# Fitting a minibinder to a DUF7079 protein

The site on this DUF7079 domain-containing protein from Cytophagales mixes aromatic and aliphatic side chains with polar groups and an acidic loop. A binder had to cover the greasy surface without burying hydrogen-bonding groups that lacked partners. All structures and outcomes here were computed by a model, and none was measured in a laboratory.

Target: MKEIVDIEARKPIWLALSDFYLDTELHESCFRHLALKILESPYSFEKIREIDQYEVFPVLQPNLMSSAGEWAGFDKEWLIHRITESLAKRKWYTKILVENLYPTFKGIGSGNWKSLEEIYWEVKSGH

Starting binder: DIVDDIFEIAELYFRAYRRRGPGKKGRRDASETAFLESILRVFEKVAEKLGGDDPEEYRELYRIAEAFRERLRRLRRR

Backbone model:
């Protein structure tokens, strides 16, 4: 059986990660909030990166043009439905696409992950 | 059709990347080149998985990748 059993733990993480796909600049308080959400979750930081790469990125990155302009956030029910649907319809070549495209967007992109990582380790080690 | 799916997905990623890329004029060209090279790598890896059983589909994947390279050249002239 495929492992999407932990949907309830995933939902808050999917919503939090979706902030990276908004058409607005993220501030330090946003990254601090995300870091706290990650610490409250059962997931390691590395797992959070995998969830973004394999679960959120393939849904949100290609659809920014059609779901544009929500600087108040993505609709929660829409987001959960689209990610769940995407995981159920995954094709063998989806993994190849994601693994080769994700680093380019992340490495060339906003630097959001660098900011989140720095704040995450600060919060984790500082307290 | 795998070729059509990958082409459409790559187009969507490229358009989203162009809109949401680094956002700064000076870095855009190098970033877009790296993105298009990543697309080429995807097409090569998919062709590899298809194996030698479909050489015509391999050529079509390559042609699509070259179309993205040409699209980048046009964007750079603006």
């Amino acid at each position: 059986m495929k492992e999407i059993v932990d949907i309830e733990a995933r939902k808050p993480i999917w919503l939090a990660l979706s902030d990276f796909y908004l058409d607005t600049e993220l501030h330090e308080s946003c990254f601090r909030h995300l870091a706290l959400k990650i610490l409250e979750s059962p997931y390691s930081f590395e797992k959070i990166r995998e969830i973004d790469q394999y679960e959120v990125f393939p849904v949100l990155q290609p659809n920014l043009m059609s779901s544009a302009g929500e600087w108040a956030g993505f609709d929660k029910e829409w987001l959960i439905h689209r990610i769940t649907e995407s995981l159920a319809k995954r094709k063998w070549y989806t993994k190849i696409l994601v693994e080769n495209l994700y680093p380019t967007f992340k490495g060339i992109g906003s630097g959001n992950w660098k900011s989140l990582e720095e704040i995450y380790w600060e919060v984790k080690s500082g307290h | 059709d795998i070729v059509d799916d990958i082409f459409e997905i790559a187009e969507l990623y490229f358009r989203a990347y162009r809109r949401r890329g680094p956002g700064k004029k000076g870095r855009r060209d190098a970033s877009e080149t790296a993105f298009l090279e990543s697309i080429l790598r995807v097409f090569e890896k998919v062709a590899e998985k298809l194996g030698g059983d479909d050489p015509e589909e391999y050529r079509e994947l390559y042609r699509i990748a070259e179309a993205f390279r040409e699209r980048l050249r046009r964007l750079r002239r603006r």

In the 78-residue starting design, helix 1 ran from target W92 and Y93 toward P62 and M65, while helix 2 followed the target from F105 back to W92. Each step was made on, and compared with, the best design so far. Swaps always refer to binder residues.

## R41A

R41A was predicted to leave binding about the same, and was not kept. In helix 2, arginine had hydrogen-bonded to target N100. Alanine only grazed that residue, but binder K45 picked up a bond to it, which may have compensated.

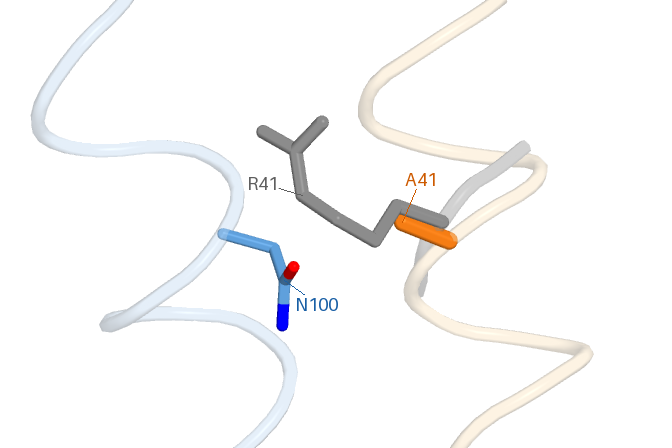
R41A beside target N100, with the old side chain gray, the new one orange and target residues blue. These views use one predicted model apiece and draw its polar contacts as dashes; the text goes by what most predictions agree on, which may be fewer bonds.

## P22A+V42L+K45R

P22A+V42L+K45R was predicted to weaken binding sharply. The model could not place this variant reliably. In helix 2, V42 had rested against target I96, L97 and N100, and K45 against I96, while loop residue P22 had no lasting contact. Longer side chains may have crowded the helix, though losing proline's rigidity could also have mattered.

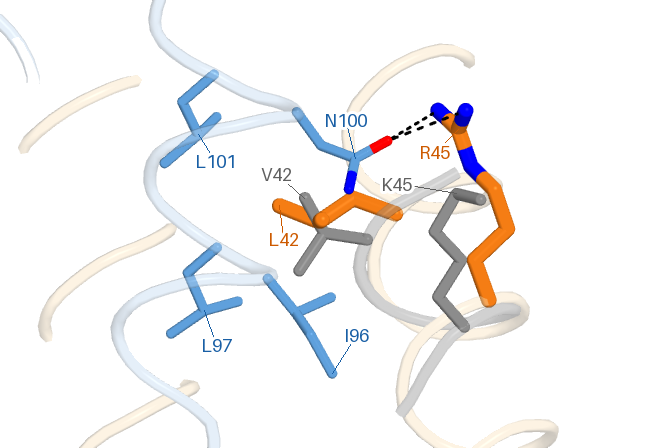
V42L and K45R near target I96, L97, N100 and L101.

## I6Y+A16T+R19Y

Predicted binding weakened greatly with I6Y+A16T+R19Y, and no dependable complex emerged. Along helix 1, I6 had touched target Y93, A16 had skimmed the region around P62, and R19 had formed a salt bridge with D23. Tyrosine could not replace that charge, and the added bulk at 6 and 16 was another possible cause.

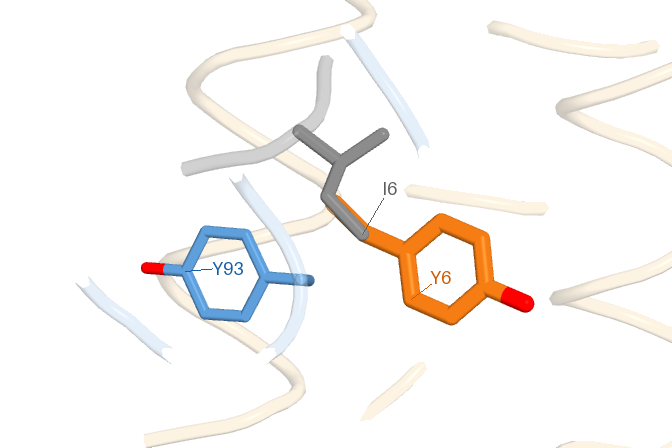
I6Y near target Y93, overlaid on the earlier design's pose.

## D5N+S38A

D5N+S38A was expected to weaken binding severely, leaving the binder's placement uncertain. D5 in helix 1 had hydrogen-bonded to target Y93, and S38 in helix 2 to T104. Asparagine is a weaker acceptor than aspartate and alanine has no hydroxyl, so polar anchors on both helices may have suffered together.

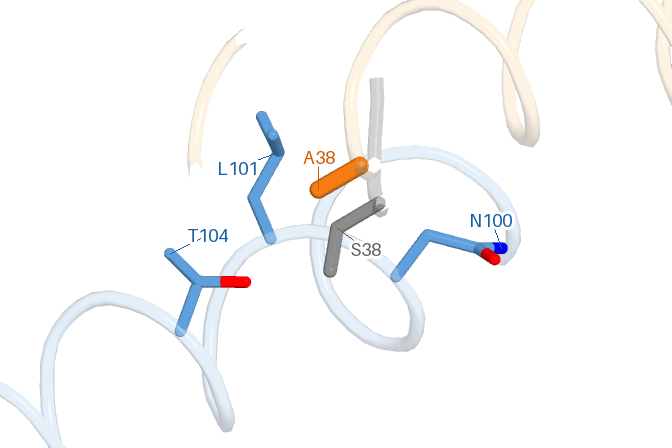
S38A near target N100, L101 and T104.

## Y17L+R20H+R41W

Y17L+R20H+R41W brought a large predicted loss of binding, with no trustworthy docking. Y17 in helix 1 had lain against target F105 and I108, and loop residue R20 had reached L64 and the F20 backbone. Both replacements were shorter. Since alanine had been tolerated at 41, any harm there more likely came from tryptophan's bulk than from losing the bond to target N100.

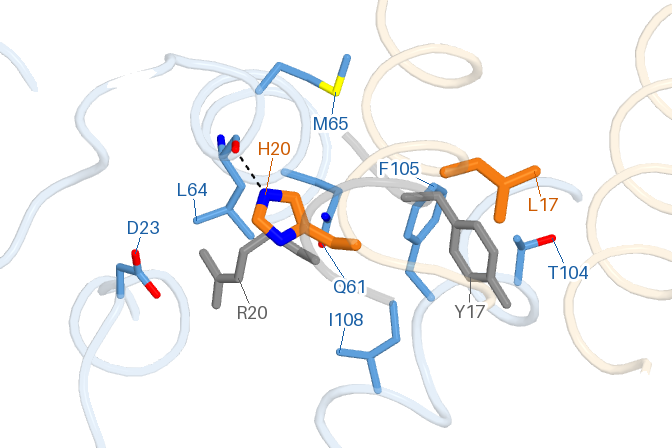
R20H and Y17L near target D23, L64, F105 and I108.

## I2M

I2M alone was predicted to weaken binding, and the resulting arrangement was uncertain. At the start of helix 1, isoleucine had nestled against target W92 and Y93. Methionine is also hydrophobic, but its flexible, unbranched chain may have fitted those rings less snugly.

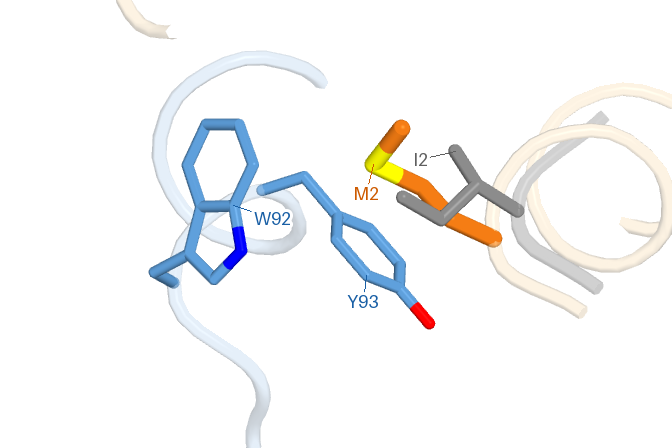
I2M beside target W92 and Y93.

## I9Q

I9Q was predicted to strengthen binding and gave a new best design so far. Glutamine kept this helix 1 position against target L97, presumably through its methylene groups, while binder R20 lost its bond to the target F20 backbone. These contacts did not explain the gain.

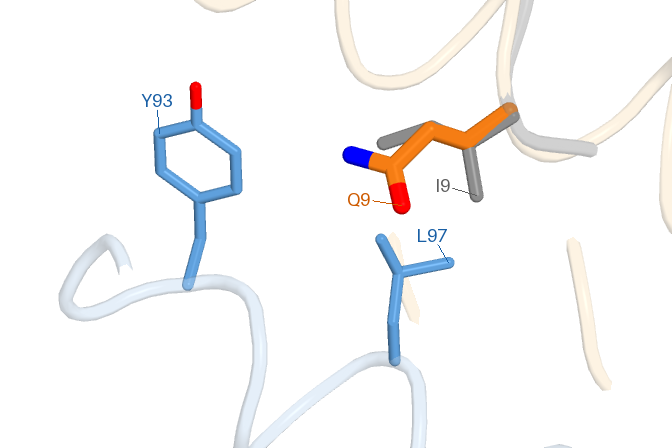
I9Q beside target Y93 and L97.

## G21F+I39H

With G21F+I39H, modelled binding became far weaker and the complex could not be positioned with confidence. I39 in helix 2 had covered target L101, a poor partner for polar histidine. Binder G21 had no regular contact, but replacing glycine could have strained the loop.

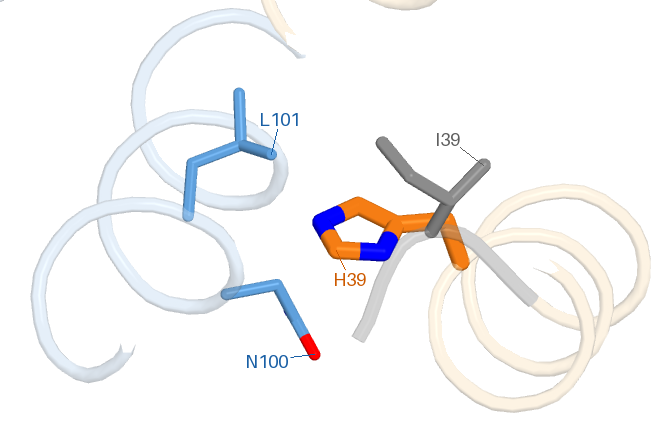
I39H near target N100 and L101.

## I6M+L12T

I6M+L12T made little difference to predicted binding and was set aside. Both helix 1 positions kept their partners, target Y93 for 6 and P62 for 12, suggesting some tolerance at each. Binder Y13 gained contact with L97, A16 with P62, and K45 bonded to N100, all without a net benefit.

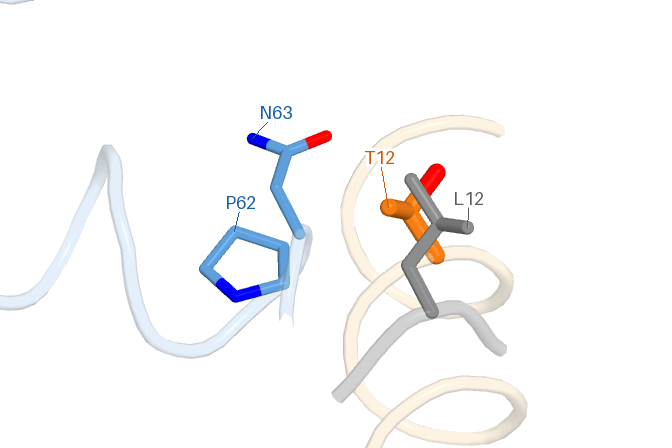
L12T beside target P62 and N63.

## L12I+P22S+K49P

The model predicted weaker binding for L12I+P22S+K49P. Position 12 still met target P62, position 49 still met W92, and loop position 22 still had no persistent partner. The contacts therefore offered no explanation, although proline, lacking a backbone NH, could have distorted the end of helix 2.

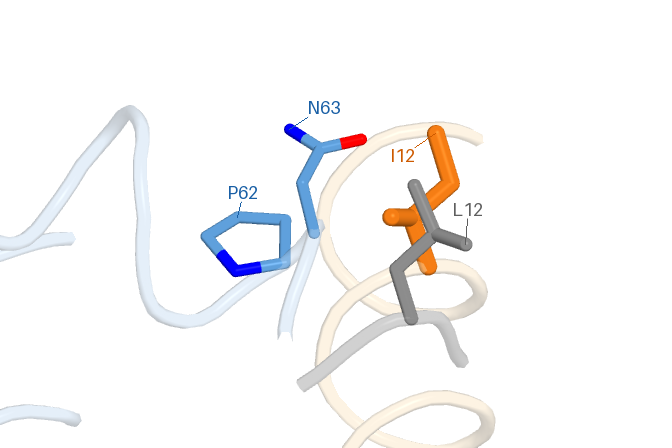
L12I beside target P62 and N63.

## I6L+K24R

I6L+K24R strengthened predicted binding, and both swaps were carried forward. Leucine retained the helix 1 contact with target Y93, while loop position 24 made no sustained contact before or after. Binder Y13 gained target L97 and K45 bonded to N100, though S38 lost a bond to the N100 backbone. The same gains had accompanied I6M+L12T without helping, so the cause remained unclear.

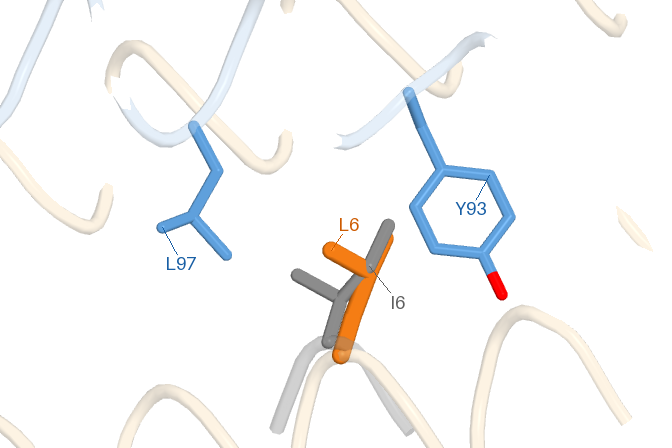
I6L beside target Y93 and L97.

## Y17F+V46A+L50F

Y17F+V46A+L50F was predicted to weaken binding. F17 kept tyrosine's contacts with target T104, F105 and I108, and F50 stayed against W92. However, shrinking V46 in helix 2 nearly removed its contact with W92 and I96, plausibly leaving a gap. Binder L6 gained target L97, but Y13 lost it and K45 lost its bond to N100.

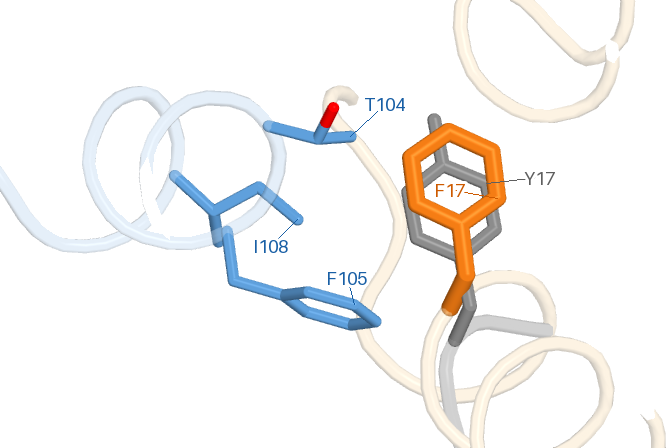
Y17F beside target T104, F105 and I108.

## I2F+Y17I

A steep drop in predicted binding followed I2F+Y17I, for which no reliable binding mode was found. The swaps altered opposite ends of helix 1. Phenylalanine may have been too large beside target W92 and Y93, or isoleucine too short to replace the ring against T104, F105 and I108.

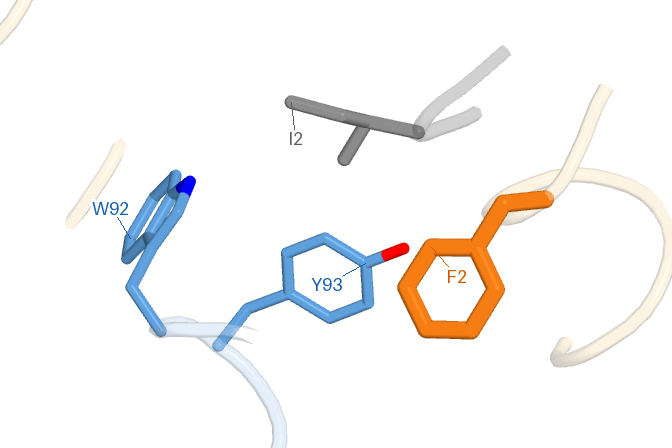
I2F near target W92 and Y93, superimposed on the earlier design's pose.

## I2L+V42T+L75V

I2L+V42T+L75V was predicted to strengthen binding and became the best design so far. L2 retained target W92 and Y93, and position 75 in helix 3 remained without a regular partner. Threonine, shaped like valine but carrying a hydroxyl, lay against I96 and L97 and hydrogen-bonded to N100, as binder K45 lost its bond there.

Binder Q9 moved from target L97 to T94, forming a hydrogen bond, and R19 bonded to the L64 backbone. Better polar pairing was a plausible reason for the gain, but no swap was tested alone.

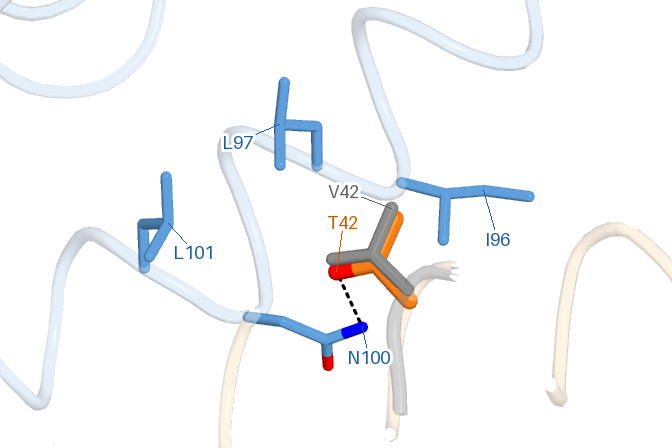
V42T beside target I96, L97, N100 and L101.

## A16S+S38R

Binding was predicted to be much weaker with A16S+S38R, whose position on the target was unresolved. A16 in helix 1 had sat against target P62, a nonpolar surface for a hydroxyl to face. S38 in helix 2 had touched L101 and bonded to T104 and the N100 backbone, in a space probably too tight for arginine.

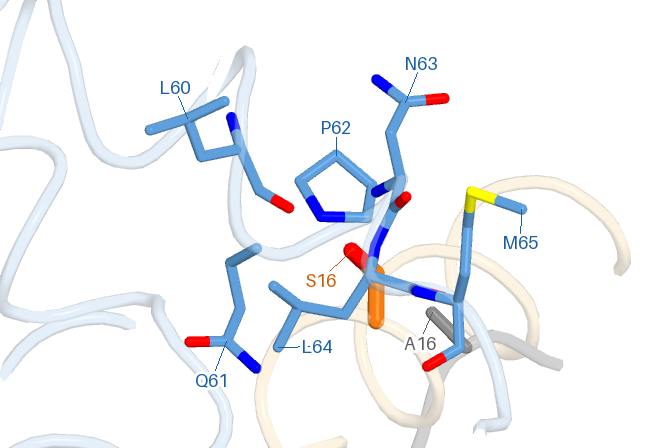
A16S near target Q61, P62 and M65, laid onto the earlier design's pose.

## A34E+K49R

A34E+K49R weakened computed binding substantially and yielded no credible complex. In helix 2, A34 had only brushed target T104, while K49 had lain along W92 and I96. Glutamate may have brought an unpaired charge to the interface, or arginine's broad tip may have fitted poorly.

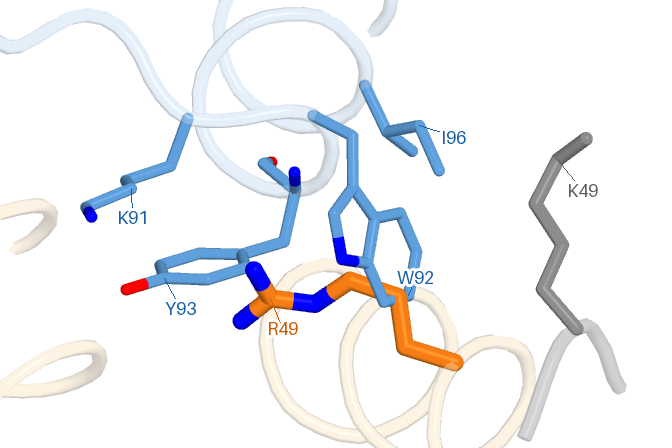
K49R near target K91, W92, Y93 and I96, overlaid on the earlier design's pose.

## L12A+A16S+K45Q

For L12A+A16S+K45Q, the prediction was far weaker binding with no settled placement. Binder L12 had lightly touched target P62, A16 had pressed against it, and K45 had covered I96. A16S had now appeared in two heavy losses, which cast suspicion on it without separating it from its companions.

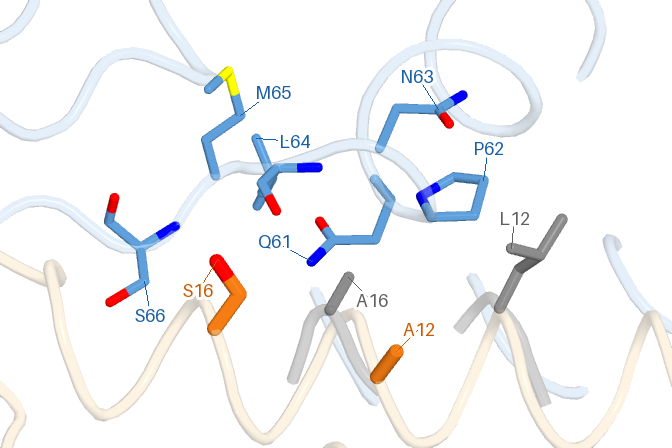
A16S and L12A near target Q61, P62, N63 and M65, shown on the earlier design's pose.

## The final design

The best design overall carried I2L+I6L+I9Q+K24R+V42T+L75V. It was predicted to bind far more strongly than the starting design, with a confidently modelled interface.

Final binder: DLVDDLFEQAELYFRAYRRRGPGRKGRRDASETAFLESILRTFEKVAEKLGGDDPEEYRELYRIAEAFRERLRRVRRR

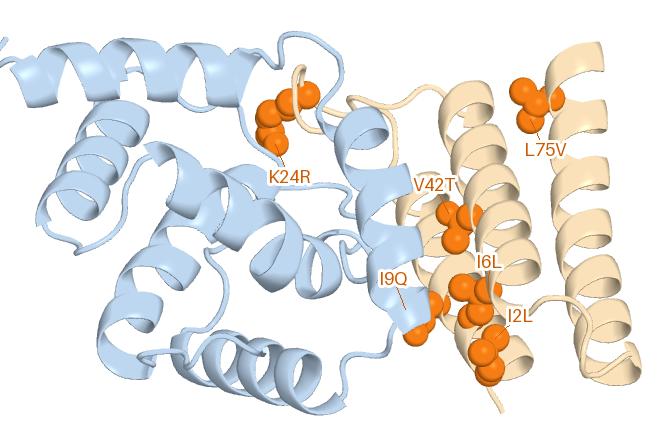
The final complex, with the target pale blue, the binder pale orange and side chains that differ from the start as orange spheres.

## What this target wants

The predictions favored branched aliphatic residues against the target's exposed rings: binder L2 at W92 and Y93, L6 at Y93, and V46 and L50 at W92, joined by the hydrocarbon stem of K49. In the middle, binder Y13 spanned target F57, Q61, P62, L97 and L101. Binder F35 and I39 covered L101, Y17 and F35 met F105, and small A16 fitted against P62.

The favored polar residues had specific partners: binder D5 with target Y93, Q9 with T94, S38 with T104 and the N100 backbone, and T42 with N100. Binder R20 and R24 ended up forming salt bridges with target D23, while R19 bonded to the L64 backbone.

The predictions argued against methionine at binder position 2. More tentatively, because these swaps came in groups, they disfavored aromatics at 2 and 6, larger residues at 16, 34, 38 and 42, loss of the S38 hydroxyl, replacing Y17, histidine at 39, alanine at 46, and proline within helix 2.